Studying a Nanobody Against a DUF5318 Domain-Containing Protein

The target is a DUF5318 domain-containing protein from Actinomycetes, and the binder is a nanobody, a single antibody domain that grips with three loops called CDRs. Residues are numbered sequentially along each chain. Structures and binding outcomes alike are calculated here; nothing has been measured.

Target sequence: MWSQREVIDYALQRRSTLEALRRPGRQLARMEACDADPMLVRAAKHHGEQTKIKCPVCAKTDLVNLHYVFGEQLGQYSGRIKQTPELDKMAHEFGEFKVVVVEVCLECHWNHMILSYLLGDGVKRKPPRRQQTVEDIYG
Starting nanobody: QVQLVESGGGLVQPGGSLRLSCAASRSLSFSYSMGWYRQAPGKERESVASHFIFGFKEYADSVKGRFTISRDNAKNTVYLQMNSLKPEDTAVYYCTTWSDFSEGDSWGQGTQVTVSS

In the starting model, CDR2 lies over target strands: Phe52, Ile53, Phe54 and Phe56 cover a patch that includes Tyr68, Phe70, Val100 and Val102. Nearby, the Glu58 side chain hydrogen-bonds to Ser78 and to the backbone of Gly71 and Glu72. CDR3 reaches a loop and a helix, with Asp100 at Ile81 and Phe101 among Met39, Arg42, Ala43 and His47. In CDR1, Ser29 and Ser31 hydrogen-bond to Asp37. This is the first working design. Each candidate below changes the working design of the moment, and replaces it only if predicted to be better.

1. This candidate has two changes, phenylalanine 54 to isoleucine in CDR2 and aspartate 100 to glutamine in CDR3. Phe54 packs against the target's Tyr68 and Val102; Asp100 packs on Ile81 and hydrogen-bonds to its backbone. Is the double variant an improvement over the working design?
Prediction: No, it's a step backward, so neither change is kept. The model settles on no reliable placement for the new side chains. Perhaps isoleucine, lacking an aromatic ring, covers the patch less well, but the two effects cannot be separated.

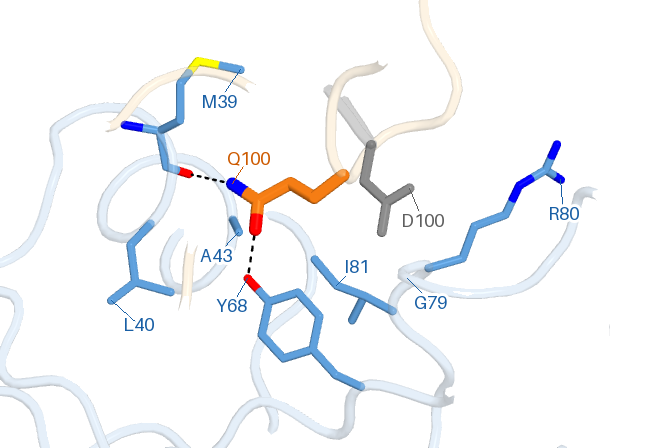
Aspartate 100 to glutamine, with the old side chain in gray, the new one in orange and target residues, including Tyr68, Arg80 and Ile81, in blue. In every panel, a dashed line is a polar contact in that particular model; the text goes by what most predictions agree on, which may be fewer bonds.

2. Here serine 99 becomes proline and aspartate 100 becomes serine, both in CDR3. Ser99 only grazes the target's Arg80, while Asp100 holds Ile81 as before. Does the nanobody attach to the target better than before?
Prediction: Yes, it attaches better, and both changes enter the working design. Pro99 still only grazes Arg80. Ser100 packs on Tyr68 and Ile81, hydrogen-bonds to the backbone of Gly79 and pairs backbone to backbone with Ile81. The binder's Asp105 also gains a salt bridge with Arg80. A small side chain at 100 may simply fit closer, though the pair was tried together.

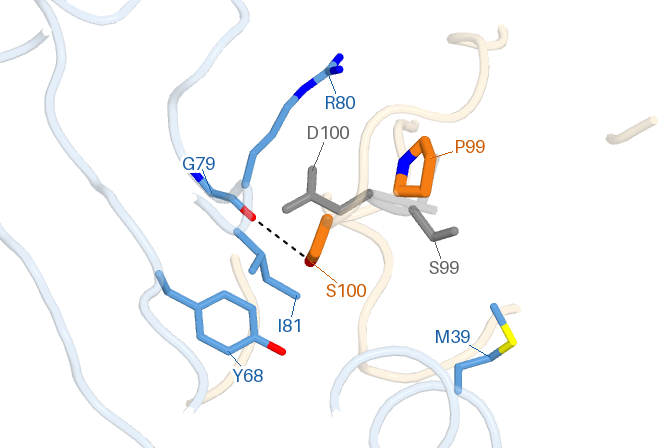
Aspartate 100 to serine and serine 99 to proline, near target residues Tyr68, Gly79, Arg80 and Ile81.

3. Next come phenylalanine 52 to histidine in CDR2 and tryptophan 98 to aspartate in CDR3. Phe52 packs on the target's Phe70, Ser78 and Gly79; Trp98 packs on Arg80 and hydrogen-bonds to the backbone of Ser78. Does this variant still hold onto the target as well as before?
Prediction: No, it holds on far less well, and the working design stands. The new contacts cannot be read with confidence. Two large aromatic side chains give way to more polar ones, a likely loss of packing, but the share of each is unknown.

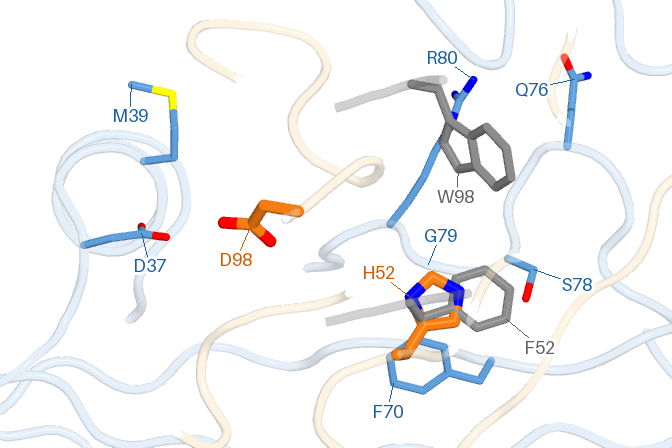
Phenylalanine 52 to histidine and tryptophan 98 to aspartate, with target residues Phe70, Ser78, Gly79 and Arg80 among those drawn.

4. A single change turns glutamate 103 in CDR3 into aspartate. Glu103 makes only slight contact with the target's Arg80. Is the variant a weaker or stronger partner for the target?
Prediction: Apparently neither, so the working design is unchanged. Asp103 has no steady contact with the target, while the binder's Ser31 picks up a hydrogen bond to the backbone of Leu40. The change keeps the negative charge and trims a side chain that was doing little, which may be why so little shifts.

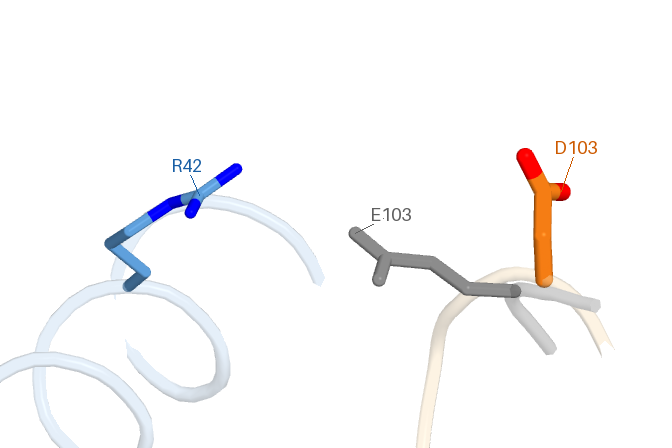
Glutamate 103 to aspartate, with target residue Arg42 drawn.

5. Serine 100 to tryptophan is the only change. Ser100 packs on the target's Tyr68 and Ile81, hydrogen-bonds to the backbone of Gly79 and pairs through its own backbone with Ile81. Is binding lost?
Prediction: Yes, binding declines by a large margin, and serine stays. No dependable position emerges for Trp100. The likely problem is size: a bulky ring system replaces a very small side chain that already sits close to the target.

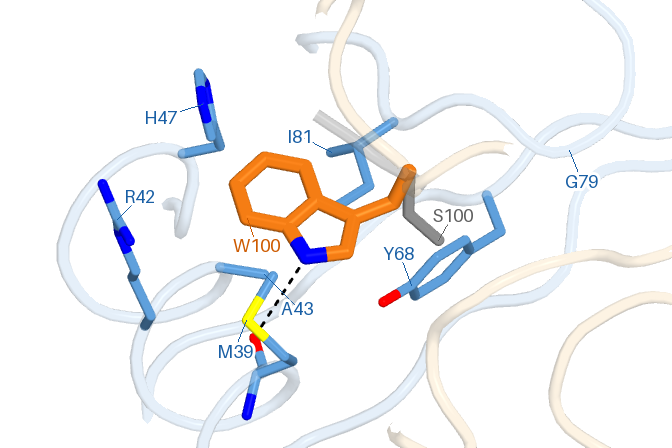
Serine 100 to tryptophan, near target residues including Met39, Tyr68, Gly79 and Ile81.

6. In CDR2, isoleucine 53 becomes phenylalanine. Ile53 packs against the target's Tyr68. What is the binding outcome?
Prediction: A large reduction, so isoleucine remains in the working design. Where Phe53 would rest is unclear in the model. Both residues are hydrophobic, so the added bulk is the more plausible culprit.

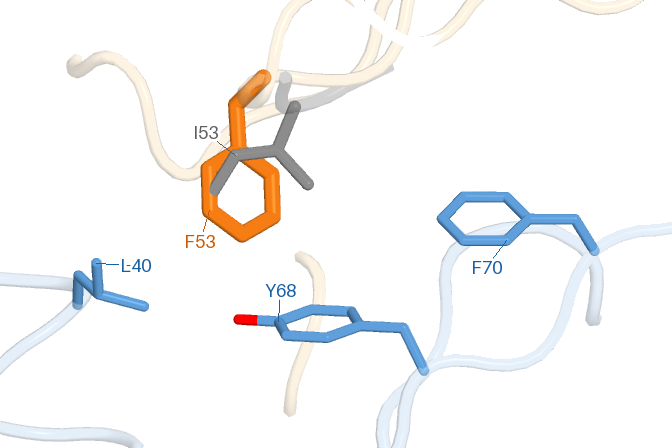
Isoleucine 53 to phenylalanine, with target residues Leu40, Tyr68 and Phe70.

7. Two neighbors in CDR3 change together, proline 99 to aspartate and serine 100 to glutamate. Pro99 brushes the target's Arg80; Ser100 has its contacts with Tyr68, Gly79 and Ile81. Is this variant an improvement over the working design?
Prediction: No, it's a step backward, and proline and serine stay. Asp99 now packs on Met39. Glu100 packs on Ile81 and its backbone hydrogen-bonds to Arg80, but the contacts with Tyr68 and Gly79 are gone, as is the packing of the binder's Ser29 on Met39. The larger, charged residue at 100 may fit less well, though Asp99 could share the blame.

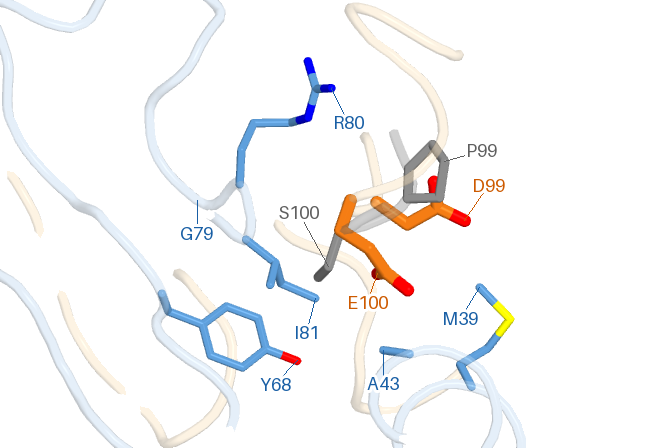
Serine 100 to glutamate and proline 99 to aspartate, near target residues including Met39, Tyr68, Arg80 and Ile81.

8. Tyrosine 32 in CDR1 becomes lysine. Tyr32 has only a light touch on the target's Met39. Does the nanobody attach better than before?
Prediction: No, it attaches far less well, and tyrosine is retained. The model gives no trustworthy view of Lys32. Swapping an aromatic ring for a charged chain beside a nonpolar methionine is unfavorable, but so slight a contact does not explain so large a loss.

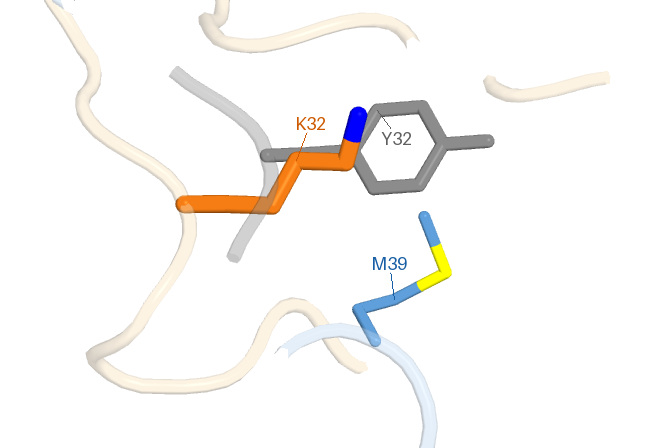
Tyrosine 32 to lysine, with target residue Met39.

9. This candidate combines phenylalanine 52 to tyrosine in CDR2 with serine 102 to glutamine in CDR3. Phe52 packs on the target's Phe70, Ser78 and Gly79; Ser102 barely meets Arg80. Does it hold onto the target as well as before?
Prediction: Yes, just as well, but with no gain the working design stays put. Tyr52 packs on Phe70 and Ser78 and hydrogen-bonds to Ser78, while the backbone of Gln102 hydrogen-bonds to Arg80. Against that, Ser29 loses its hydrogen bond to Asp37 and Glu58 loses its own to Ser78. These gains and losses may roughly cancel.

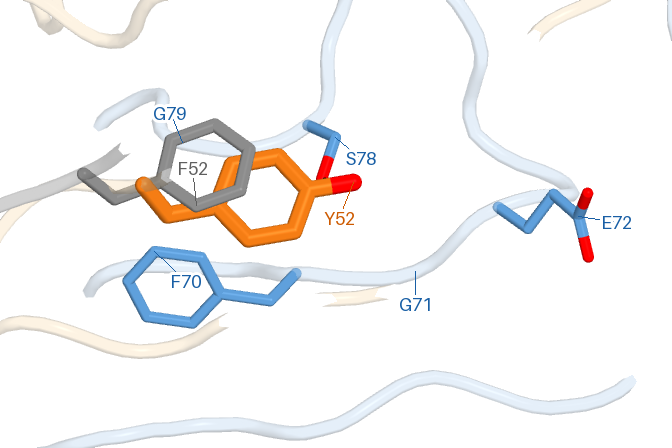
Phenylalanine 52 to tyrosine, near target residues including Phe70, Ser78 and Gly79.

10. Now phenylalanine 52 becomes leucine, alone. The old ring packs on the target's Phe70, Ser78 and Gly79. Is the variant a weaker or stronger partner?
Prediction: Stronger, it appears, and by a wide margin; leucine 52 joins the working design. Leu52 keeps Phe70 and Ser78. Around it, Tyr37 now packs on Gln76, Ile53 on Gly79 and Phe54 on Phe70, while Ser29 loses its bond to Asp37 and Ser100 its bond to the backbone of Gly79. A smaller side chain that is still hydrophobic may let its neighbors settle closer.

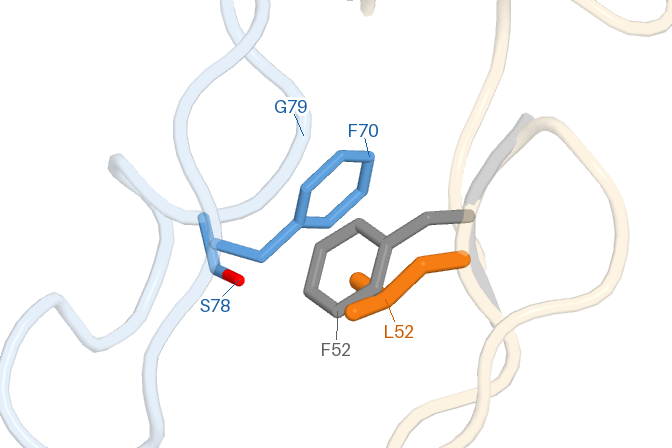
Phenylalanine 52 to leucine, with target residues Phe70, Ser78 and Gly79.

11. Two CDR1 neighbors change, phenylalanine 30 to serine and serine 31 to glutamine. Phe30 packs on the target's Asp37 and Leu40; Ser31 lightly touches Met39 and Leu40. Is binding lost?
Prediction: No, it's gained, and both changes are carried forward. Ser30 hydrogen-bonds to Asp37 through both side chain and backbone. Gln31 packs on Met39, Leu40 and Tyr68 and hydrogen-bonds to Tyr68. Ser29 regains its bond to Asp37, though the backbone of Pro99 loses one to Arg80. Polar side chains probably suit charged Asp37 and the hydroxyl of Tyr68, but the pair cannot be split.

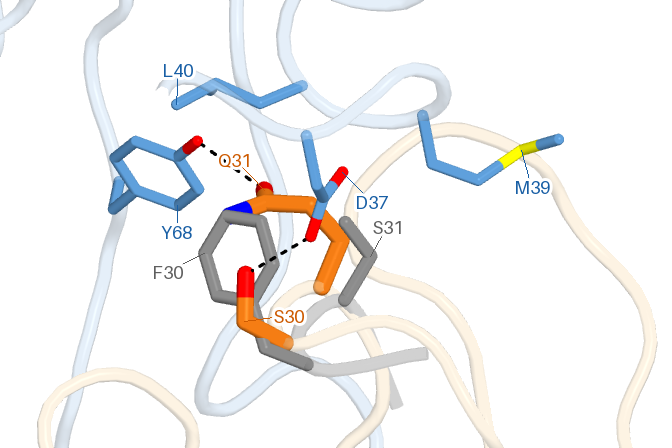
Serine 31 to glutamine and phenylalanine 30 to serine, with target residues Asp37, Met39, Leu40 and Tyr68.

12. Phenylalanine 54 in CDR2 becomes aspartate. In the current model Phe54 packs on the target's Tyr68, Phe70, Val100, Val102 and Met113. What is the binding outcome?
Prediction: A large reduction, so phenylalanine keeps its place. Asp54 has no clear resting point. A negative charge is poorly suited to a mostly nonpolar patch, which likely accounts for the loss.

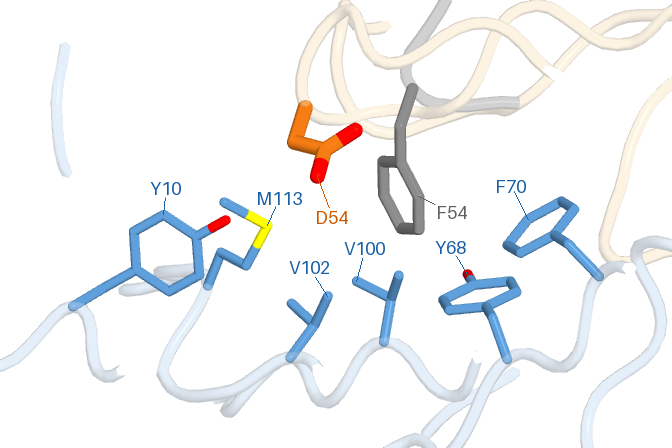
Phenylalanine 54 to aspartate, near target residues including Tyr68, Phe70, Val102 and Met113.

13. Isoleucine 53 to proline in CDR2 is paired with aspartate 105 to serine in CDR3. Ile53 packs on the target's Tyr68, Phe70 and Gly79; Asp105 packs on Gln76 and hydrogen-bonds to it. Is this variant an improvement over the working design?
Prediction: Yes, an improvement, and both changes are adopted. Pro53 keeps Tyr68 and Gly79, and Ser105 keeps the hydrogen bond to Gln76. Tyr37 gains a hydrogen bond to the backbone of Gln76, Phe56 packs on Met113, and the backbone of Gly104 bonds to Arg80. Two contacts go: the Ser30 backbone bond to Asp37 and Phe54 packing on Phe70. Compact residues seem to suit both spots, with credit undivided.

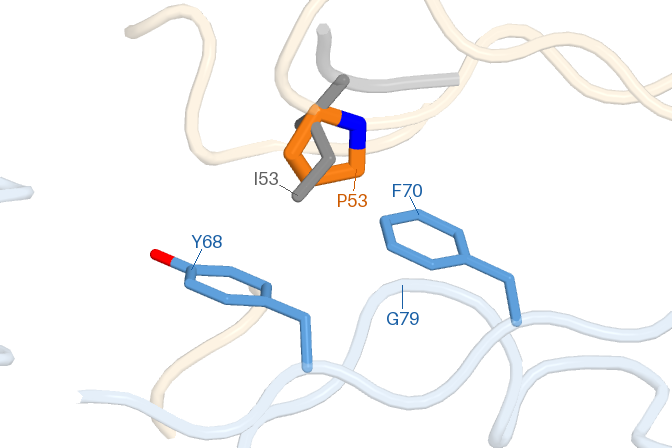
Isoleucine 53 to proline, with target residues Tyr68, Phe70 and Gly79.

14. Leucine 52 becomes aspartate. Leu52 packs on the target's Phe70 and Ser78. Does the nanobody attach better than before?
Prediction: No, it attaches far less well, and leucine stays. The model cannot place Asp52 convincingly. A charged side chain is a poor replacement for a hydrophobic one against Phe70, the probable cause.

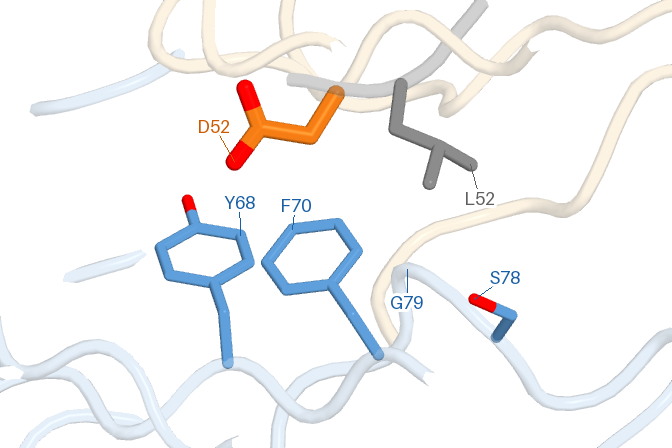
Leucine 52 to aspartate, near target residues Tyr68, Phe70, Ser78 and Gly79.

15. Phenylalanine 54 to valine in CDR2 joins serine 100 to tyrosine in CDR3. Phe54 packs on the target's Leu40, Tyr68, Val102 and Met113; Ser100 packs on Tyr68 and Ile81 and pairs by backbone with Ile81. Does this variant hold on as well as before?
Prediction: No, it holds on far less well, and neither change is kept. Val54 retains only Tyr68 and Val102. Tyr100 packs on Met39, Ala43 and Ile81 and keeps the backbone pairing, but Ser29 loses its bond to Asp37, Gln31 its packing on Tyr68 and Tyr37 its bond to the backbone of Gln76. Too little bulk at 54 and too much at 100 would fit this result, in unknown proportions.

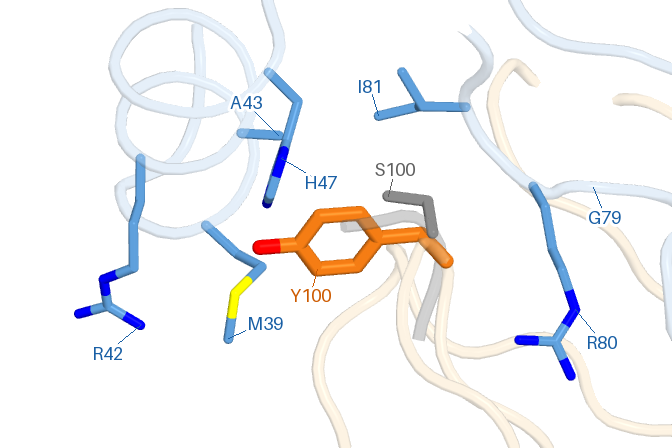
Serine 100 to tyrosine, near target residues including Met39, Ala43, Arg80 and Ile81.

The best design is therefore the one reached with proline 53 and serine 105. It also carries serine 30, glutamine 31, leucine 52, proline 99 and serine 100, and is predicted to bind far better than the starting nanobody.

Final nanobody: QVQLVESGGGLVQPGGSLRLSCAASRSLSSQYSMGWYRQAPGKERESVASHLPFGFKEYADSVKGRFTISRDNAKNTVYLQMNSLKPEDTAVYYCTTWPSFSEGSSWGQGTQVTVSS

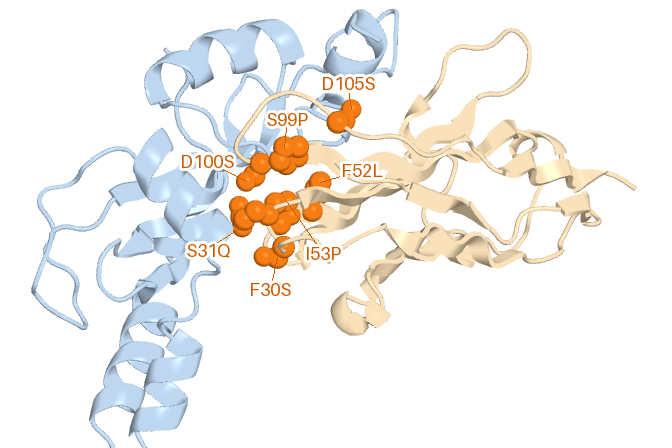
The whole final complex, with the target in pale blue, the binder in pale orange and the side chains that differ from the start as orange spheres.

What does this target want from a binder? The predictions favor a hydrophobic CDR2 over the strand patch around Tyr68, Phe70, Val102 and Met113. Position 52 does best with leucine, and position 54 with a full phenylalanine; aspartate at either is predicted to be very costly. Position 53 favors something compact, since phenylalanine fares badly there and proline does well, if only in company with serine 105. Phe56 and Glu58 hold steady contacts but were never varied, so their value is untested.

In CDR3, position 100 favors small, polar serine beside Tyr68 and Ile81. Tryptophan alone is strongly disfavored, and glutamate and tyrosine also appear only in weaker candidates, though each came with another change. Trp98 looks worth keeping for its contacts near Ser78 and Arg80, but its one replacement was paired with another change. In CDR1, polar residues at 30 and 31 suit Asp37 and Tyr68 as a pair, and Tyr32 is best not exchanged for lysine, for reasons the contacts leave open.